# Antibody Fv mutations at a charged and nonpolar site on a cupin protein

The site on this cupin type-2 domain-containing protein from Alphaproteobacteria set acidic and basic loop residues beside exposed proline, leucine and aromatic side chains. An antibody Fv had to cover the nonpolar surface while finding partners for any charges it buried. All structures were models, and their effects on binding were predicted rather than measured.

Target sequence: MAFAGFMDQFPALDFPIPQSVVTTRAIASDAGLVVFFTFHEDFELPAHVHKGQWGSVISGQIELTIDGKTATYGPGDDYDIPSGTSHSVKVTAGTRAVDVFEESDRYGLKA

Starting design: VH: DVQLQESGPSLVKPSQTLSLTCSVTGDFRSYFRKSWIRKFPGNRLEYMGYVRSSRSTEYNPSLKSRISITRDTSKNQYYLDLNSVTTEDTATYYCANHRDYYWGQGTLVTVSA VL: DIVLTQSPATLSVTPGNSVSLSCRASQSVFMDLHWYQQKSHESPRLLIKFISQRLSGIPSRFSGSGSGTDFTLSINSVETEDFGMYFCQQSDYEPPTFGGGTKLEIK

Backbone model:
Amino acid sequence: MAFAGFMDQFPALDFPIPQSVVTTRAIASDAGLVVFFTFHEDFELPAHVHKGQWGSVISGQIELTIDGKTATYGPGDDYDIPSGTSHSVKVTAGTRAVDVFEESDRYGLKA
Amino acid sequence: DVQLQESGPSLVKPSQTLSLTCSVTGDFRSYFRKSWIRKFPGNRLEYMGYVRSSRSTEYNPSLKSRISITRDTSKNQYYLDLNSVTTEDTATYYCANHRDYYWGQGTLVTVSA
Amino acid sequence: DIVLTQSPATLSVTPGNSVSLSCRASQSVFMDLHWYQQKSHESPRLLIKFISQRLSGIPSRFSGSGSGTDFTLSINSVETEDFGMYFCQQSDYEPPTFGGGTKLEIK
Repeated sequence: MAFAGFMDQFPALDFPIPQSVVTTRAIASDAGLVVFFTFHEDFELPAHVHKGQWGSVISGQIELTIDGKTATYGPGDDYDIPSGTSHSVKVTAGTRAVDVFEESDRYGLKA
Repeated sequence: DVQLQESGPSLVKPSQTLSLTCSVTGDFRSYFRKSWIRKFPGNRLEYMGYVRSSRSTEYNPSLKSRISITRDTSKNQYYLDLNSVTTEDTATYYCANHRDYYWGQGTLVTVSA
Repeated sequence: DIVLTQSPATLSVTPGNSVSLSCRASQSVFMDLHWYQQKSHESPRLLIKFISQRLSGIPSRFSGSGSGTDFTLSINSVETEDFGMYFCQQSDYEPPTFGGGTKLEIK
């Protein structure tokens, strides 16, 4: 199931990952950044750190390594990545997720 | 368009605090980080740090004991304070916005007795 | 800190010829590698973000490439308005760092 059609009006993230790999829709304010991800292909991101992140899997599967501990998250599961905590991710094609970033400018937005 | 303008003194004496203001016009995305970058004689650029919309900061470790970056969202301004300056702090200071896509014109600050 | 080493320090070129500017990182950079242009008496201007993505309004004669530790800015058929300083910047790791720059000059 795709996200609702009216959500296509939200801007995409300004980052280097092609839309053929992942489609993003984002809402930003002074309080933080909300991103809706649709992964079209398997995707992985190496270990990195930043301010806090919370997310939830809508469909599909995310394998998340947080501070060296790996777990698999499915629909309805959520995850909390505290600020400054090293984490890496592997995402299965067909996954949809929502992630909330403490940093309002964790990613830039396309116009 | 987004425009940034640095303002403040062009000459500061050693041991004093260098204080600069960045005024922003045309940028309604207040949630992007606001940064200061300086260019030394000889064309070396140094990223000094930034302040987020949450007012949290990240500072270059080389400056961490001397630097303060703050913002006033209601005035669409942000500020640099650099304490205990020496002649080695002589540089052109730039403010930047929108993850450094937009830069001010720069202001030369000379530290001299 | 990640050190970015740009070479050559100065590159003299006749307009119409093509050039490549090198940026080498002291350790791998993931994707936040950007290129800036700074002309005399102007502030830096972002040309290329994320290694290879030209900003709107940047002529197609500019292109970026590379991965890991080795990155290149290419300018095909240099024009007189292209002369100035070019800097690479990484922001994958704190603190963000800049290369030492390449001066592109006539002849």

Numbering ran sequentially along each chain. Binder residues are identified as heavy or light, and all others belong to the target. Each variant was made from, and compared with, the best design so far, called the working design.

## The aromatic and arginine contacts

With heavy Tyr31Thr and light Met31Leu included, the binder was predicted to fall far short of the starting design. The tyrosine had rested on target Ala28 and Ser29, and the methionine on Pro16 and Ile17. Shorter, branched side chains may have covered these surfaces poorly, but no reliable pose emerged.

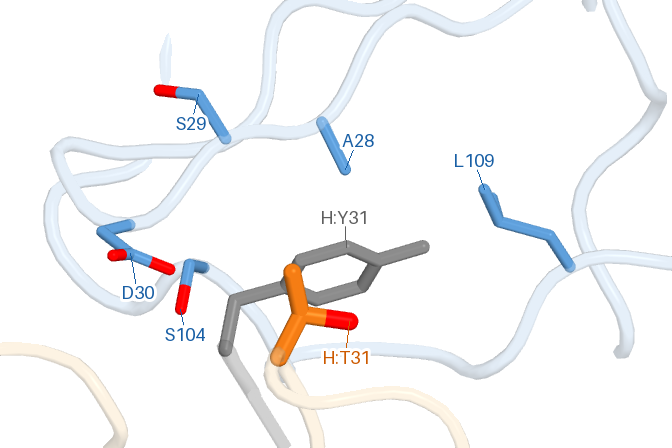
Heavy Tyr31Thr near target Ala28, Ser29 and Asp30, with the old side chain gray, the new one orange and target residues blue. In every panel, a dashed line is a polar contact in that particular model; the discussion ignores those that don't recur across predictions.

Light Phe30Val and light Gln53Tyr together made a much looser predicted binder. The phenylalanine had covered target Leu45 and Pro46, while the glutamine only grazed Phe15 and Pro16. The complex could not be modelled with confidence, though valine plausibly left the nonpolar patch underfilled.

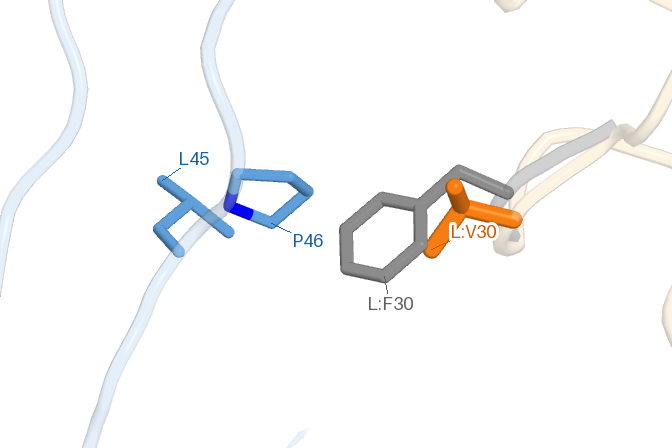
Light Phe30Val, laid onto the earlier design's pose, beside target Leu45 and Pro46.

The effect of heavy Arg29Gln with heavy Arg33Tyr was to lower predicted affinity. Heavy Arg29 had scarcely reached target Leu109, whereas heavy Arg33 formed salt bridges with Glu103 and Asp105. Uncharged tyrosine cannot replace those bridges, making it the likelier cause, although the new pose was uncertain.

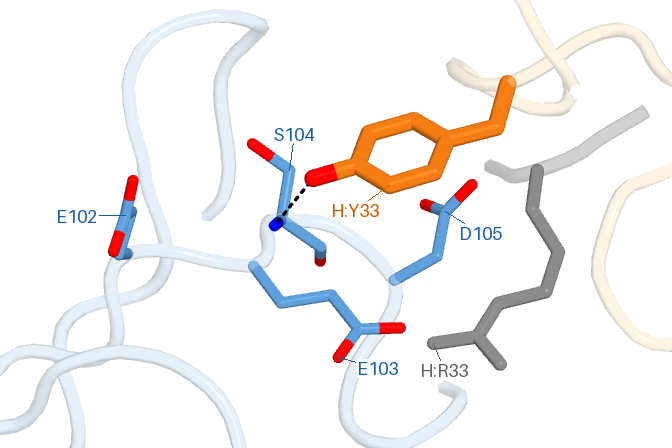
Heavy Arg33Tyr near target Glu103, Ser104 and Asp105.

Heavy Arg52Ile with light Phe50Pro: a far worse binder in the prediction, with no dependable pose. The arginine had paired with target Glu103 despite lying near Lys51, and the phenylalanine had lain across Asp14, Phe15 and Pro16. Losing either the charge or the broad ring could have been responsible.

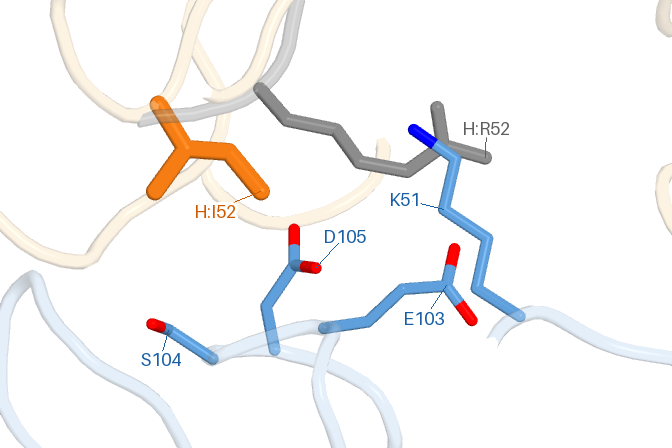
Heavy Arg52Ile near target Lys51, Glu103 and Asp105.

## Light CDR3 and the flanking loops

Carrying light Pro96Phe, the binder was predicted to outbind the working design. Neither side chain touched the target consistently. Elsewhere, heavy Arg99 gained packing against target Tyr107, and heavy Arg33 lost its bridge to Glu103. The ring may have acted indirectly, by adjusting the neighbouring loops. This variant became the working design.

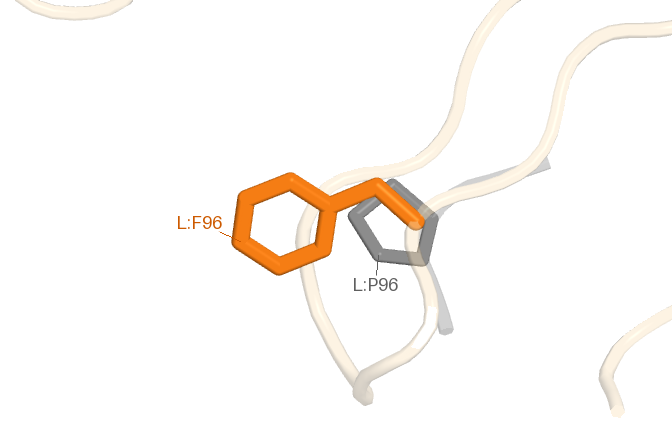
Light Pro96Phe, with no target residue close enough to be drawn.

Heavy Ser30Thr, heavy Glu58Asp and light Gln53Arg made the modelled binding much looser. The serine had hydrogen-bonded to target Asp30, the glutamate had lain just within reach of Lys51, and the glutamine had skimmed Asp14 through Pro16. Without a credible pose, their effects could not be separated.

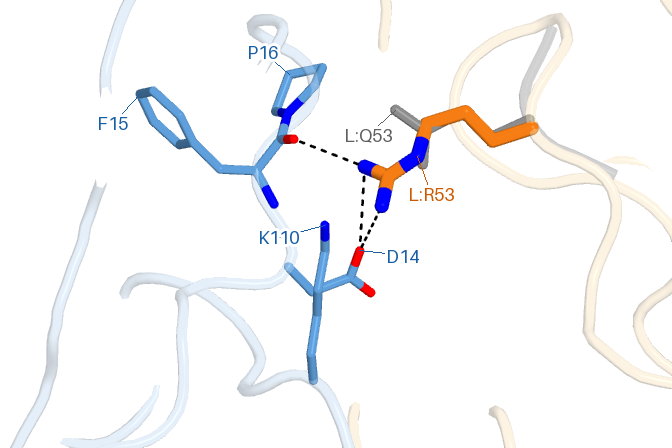
Light Gln53Arg near target Asp14, Phe15, Pro16 and Lys110.

Combining heavy Ser30Thr with light Met31Phe sharply lowered predicted affinity and left the pose unresolved. The methionine had packed against target Pro16. Threonine retains serine's hydroxyl, but its added methyl may have disturbed the hydrogen bond to target Asp30; neither mutation was isolated here.

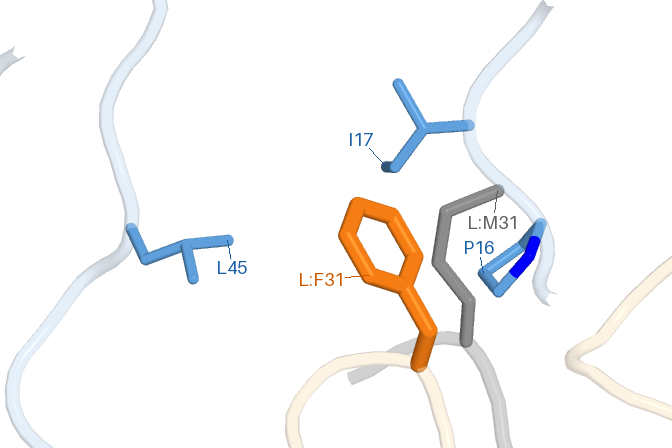
Light Met31Phe near target Pro16, Ile17 and Leu45.

## Heavy CDR3 and the CDR2 loops

Heavy Ser53Gly with heavy Arg99Lys: much worse predicted binding, and no trustworthy pose. The serine had hydrogen-bonded to target Ser104 and the Asp30 backbone. The arginine had bonded to the Asp105 backbone while lying against Tyr107 and Gly108, a combination that may require its flat guanidinium group.

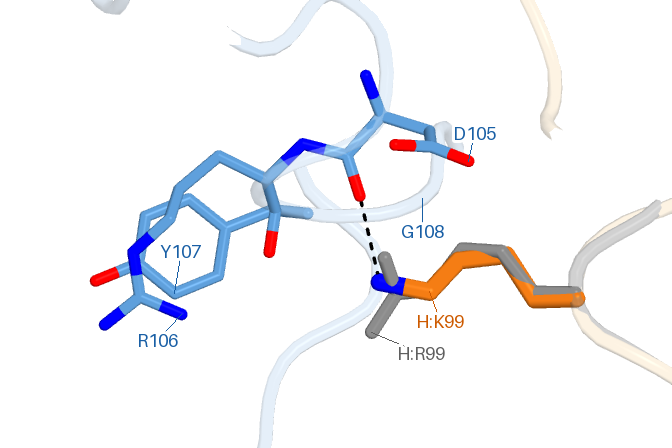
Heavy Arg99Lys beside target Asp105, Arg106, Tyr107 and Gly108.

When heavy Arg99Lys was paired with light Gln53Arg, the binder was expected to trail the working design badly. No convincing pose was found. Lysine kept the charge but offered fewer hydrogen-bond donors to the target Asp105 loop, while the new arginine added bulk and charge near Pro16. Either could have contributed.

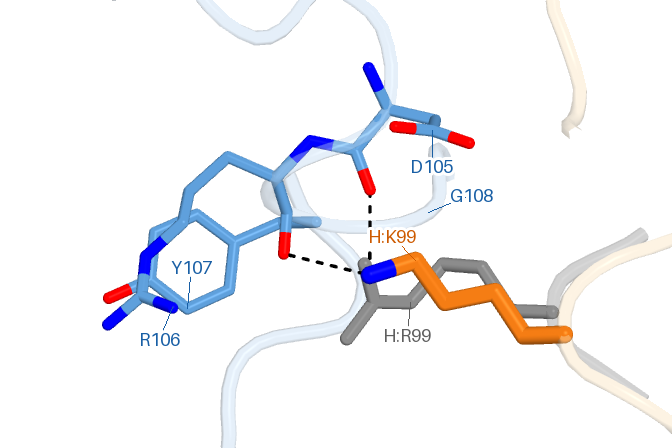
Heavy Arg99Lys near target Asp105 through Gly108.

Light Gln53Pro alone made a far looser predicted binder, with an unsettled pose. The glutamine's faint contact with target Asp14, Phe15 and Pro16 did not explain so large a loss. Proline restricts the backbone and may have distorted the loop carrying light Phe50.

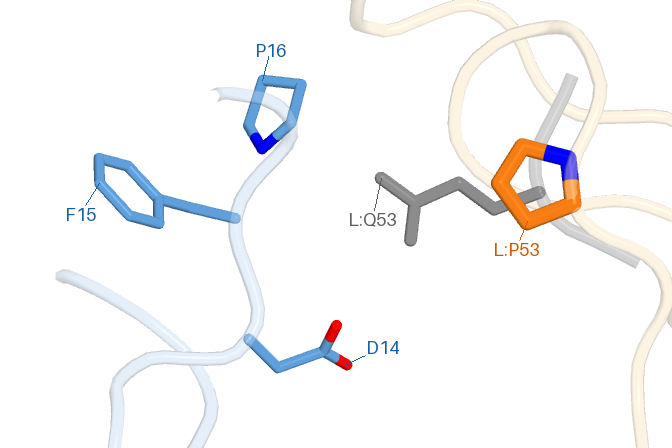
Light Gln53Pro near target Asp14, Phe15 and Pro16.

Together, heavy Lys34Arg, heavy Ser53Gly and light Leu33Phe raised predicted affinity. Heavy position 34 and light position 33 had no persistent target contact before or after. Glycine surrendered the serine's hydrogen bonds and only brushed target Asp30, while light Phe30 gained packing against His48. The loops may have seated better, but no single mutation could be credited. All three were carried forward.

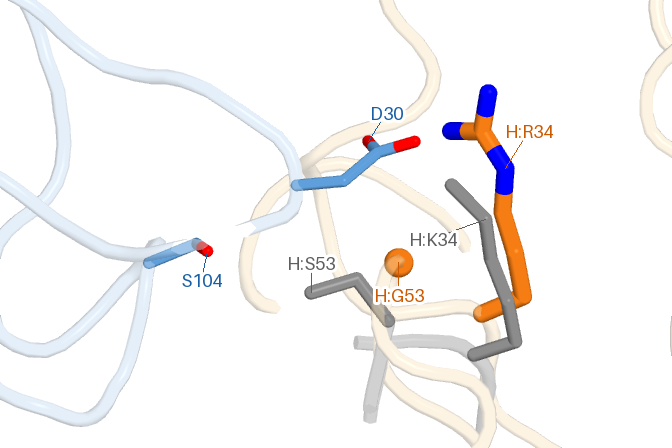
Heavy Ser53Gly and heavy Lys34Arg, with target Asp30 and Ser104.

## Heavy CDR1 and its partner loops

Heavy Tyr31Pro, Phe32His and Arg33Lys: a worse predicted binder. Proline still packed on target Ala28 and Ser29 and reached Ser104, but lost the backbone hydrogen bond to Asp30. Heavy Ser30 also lost its Asp30 bond, and neither proline nor histidine kept the earlier packing on Leu109. Lysine bridged both Glu103 and Asp105, suggesting that the cost lay at the other two positions.

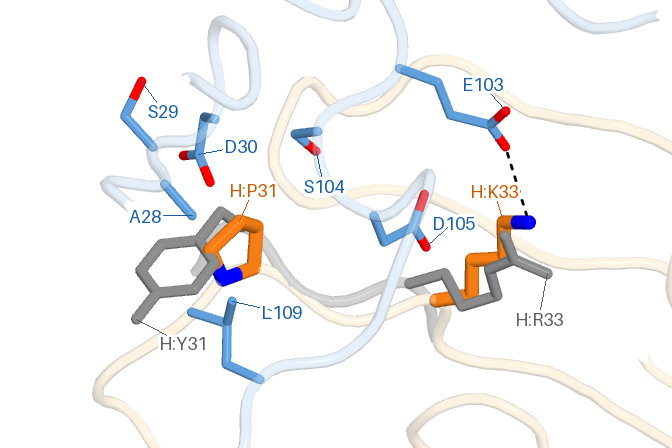
Heavy Tyr31Pro and Arg33Lys near target Ala28, Ser29, Asp30, Glu103 and Asp105.

With heavy Phe32Leu and Arg99Thr, the binder was predicted to underperform the working design. Leucine left target Leu109 and merely skirted Asp105. Threonine lost the arginine's bonds to the Asp105 and Arg106 backbone and its packing on Tyr107. Heavy His98 took over contacts with Asp105 and Tyr107, apparently without compensating fully.

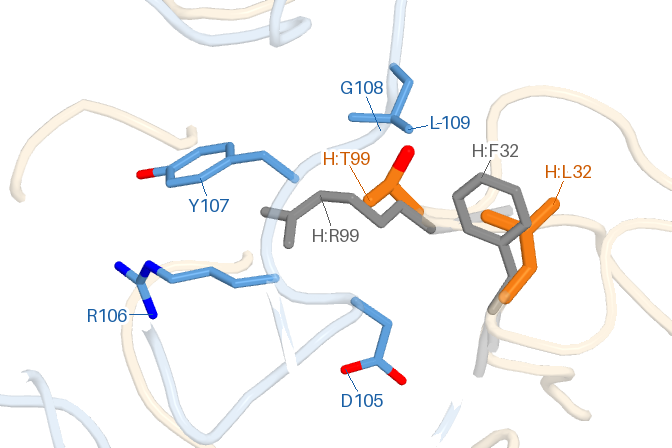
Heavy Arg99Thr and Phe32Leu beside target Asp105 through Leu109.

Heavy Arg33Tyr, heavy Arg52Trp and light Gln53Trp made predicted binding far looser. The arginines had bridged target Asp105 and Glu103, respectively, and the glutamine had sat lightly against Phe15 and Pro16. No firm pose resulted, but the aromatics probably crowded the site and left both carboxylates unpaired.

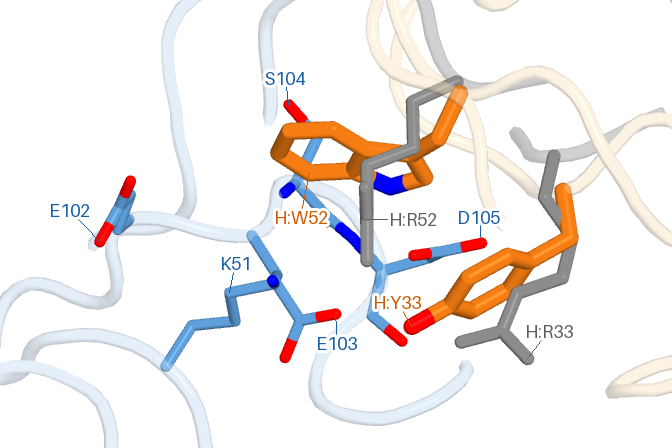
Heavy Arg33Tyr and Arg52Trp, laid onto the earlier design's pose, near target Lys51, Glu103 and Asp105.

Heavy Phe32Ile with light Met31Phe increased computed affinity. Isoleucine gave up target Leu109 and hardly met Asp105, while the new phenylalanine spanned Pro16 and Leu45, where methionine had packed only on Pro16. Heavy Arg33 and Arg99 gained contacts with Glu103 and Asp105, although heavy Tyr101 lost its bond to Asp14. Broader nonpolar coverage plausibly helped, which would point to heavy Ser30Thr in the earlier pairing, although the background differed. Both mutations entered the working design.

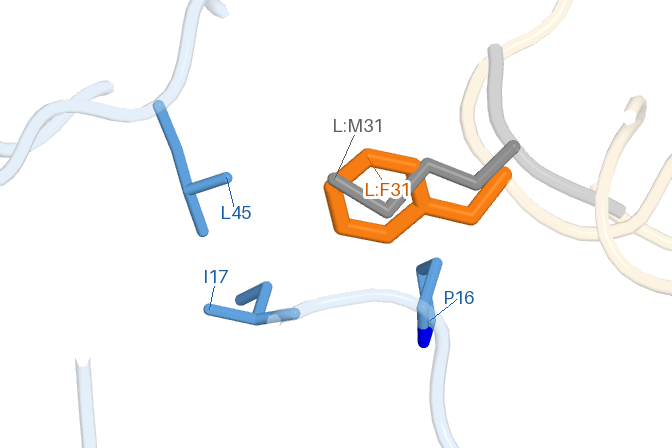
Light Met31Phe near target Pro16, Ile17 and Leu45.

## The rim of the interface

Light Gln53Arg with light Tyr93Ala: a much worse binder by prediction. The glutamine had by then formed a hydrogen bond to the target Phe15 backbone. Arginine kept it and added bonding and packing at Pro16, but approached the like-charged Lys110. Alanine abandoned Val49, and light Phe30 lost His48. Repulsion and lost packing probably outweighed the additions.

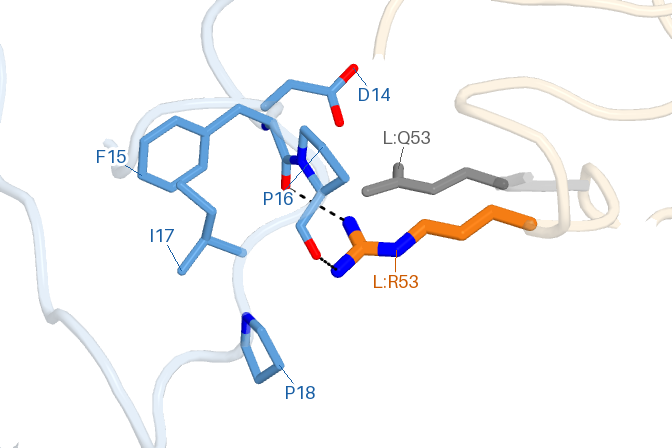
Light Gln53Arg near target Asp14 through Pro18.

With heavy Gly53Asn alone, the binder was predicted to lag far behind the working design. Asparagine hydrogen-bonded to and packed against target Asp30, which glycine had only brushed. However, heavy Tyr31 lost its backbone bond to Asp30, and heavy Arg33 and Arg99 lost packing on Glu103 and Asp105. The larger residue appeared to displace more valuable contacts.

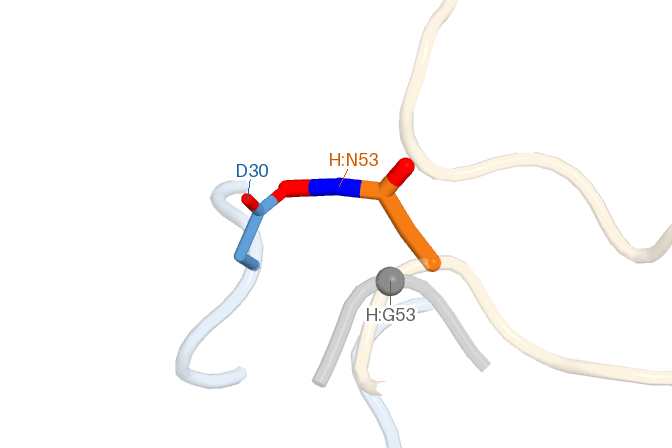
Heavy Gly53Asn beside target Asp30.

Heavy Ser54Asn and Arg99Lys made a considerably looser predicted binder. Asparagine gained only marginal contact with target Asp30, where serine had made no lasting contact. Lysine lost the arginine's backbone bonds to Asp105 and Arg106 and its packing on Asp105, Tyr107 and Gly108. Heavy Arg33 also slipped from its packing on Glu103, and light Glu94 neared that like-charged residue. Positive charge alone seemed insufficient at heavy position 99.

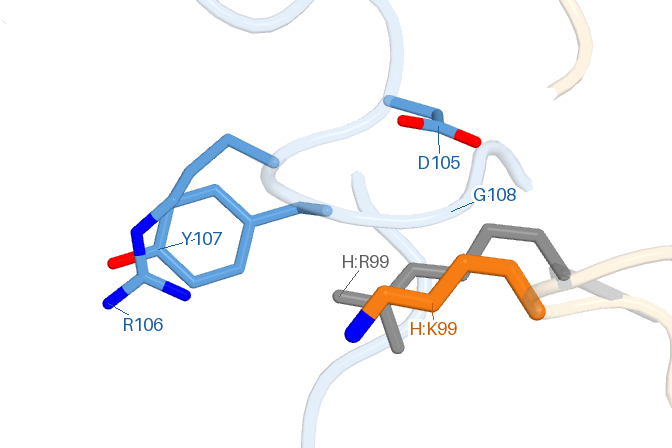
Heavy Arg99Lys near target Asp105, Arg106, Tyr107 and Gly108.

## What the predictions favored

The best design carried heavy Phe32Ile, Lys34Arg and Ser53Gly with light Met31Phe, Leu33Phe and Pro96Phe. It had a confidently modelled interface and was predicted to bind far better than the start.

Final design: VH: DVQLQESGPSLVKPSQTLSLTCSVTGDFRSYIRRSWIRKFPGNRLEYMGYVRGSRSTEYNPSLKSRISITRDTSKNQYYLDLNSVTTEDTATYYCANHRDYYWGQGTLVTVSA VL: DIVLTQSPATLSVTPGNSVSLSCRASQSVFFDFHWYQQKSHESPRLLIKFISQRLSGIPSRFSGSGSGTDFTLSINSVETEDFGMYFCQQSDYEPFTFGGGTKLEIK

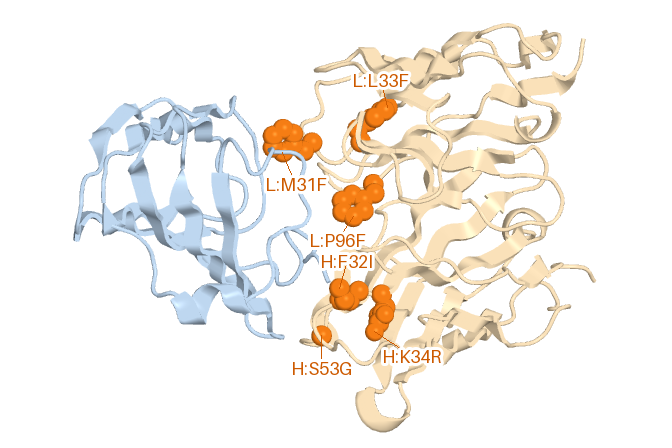
The whole final complex, with the target pale blue, the binder pale orange and side chains differing from the start as orange spheres.

The predictions favored positive side chains at heavy 33 and 52 against target Glu103 and Asp105, and arginine at heavy 99 to grip the Asp105 to Gly108 backbone. Heavy Ser30 and Tyr31 held the Ala28 to Asp30 segment, with a small residue preferred at heavy 53.

Aromatic rings at light 30, 31, 50 and 93 covered the target surfaces around Pro16, Leu45 and Val49, and light Gln53 bonded to the Phe15 backbone. Further salt bridges joined light Lys49 to Asp14, light Asp32 to Arg106, and both heavy Glu58 and light Glu94 to Lys51. Phenylalanine at light 96 helped without steady target contact.

The clearest mutations to avoid were proline at light 53 and asparagine at heavy 53, each tested alone. Evidence from combined mutations also weighed against replacing the interface arginines, shrinking the contacting aromatics, or putting threonine at heavy 30 or larger residues at light 53.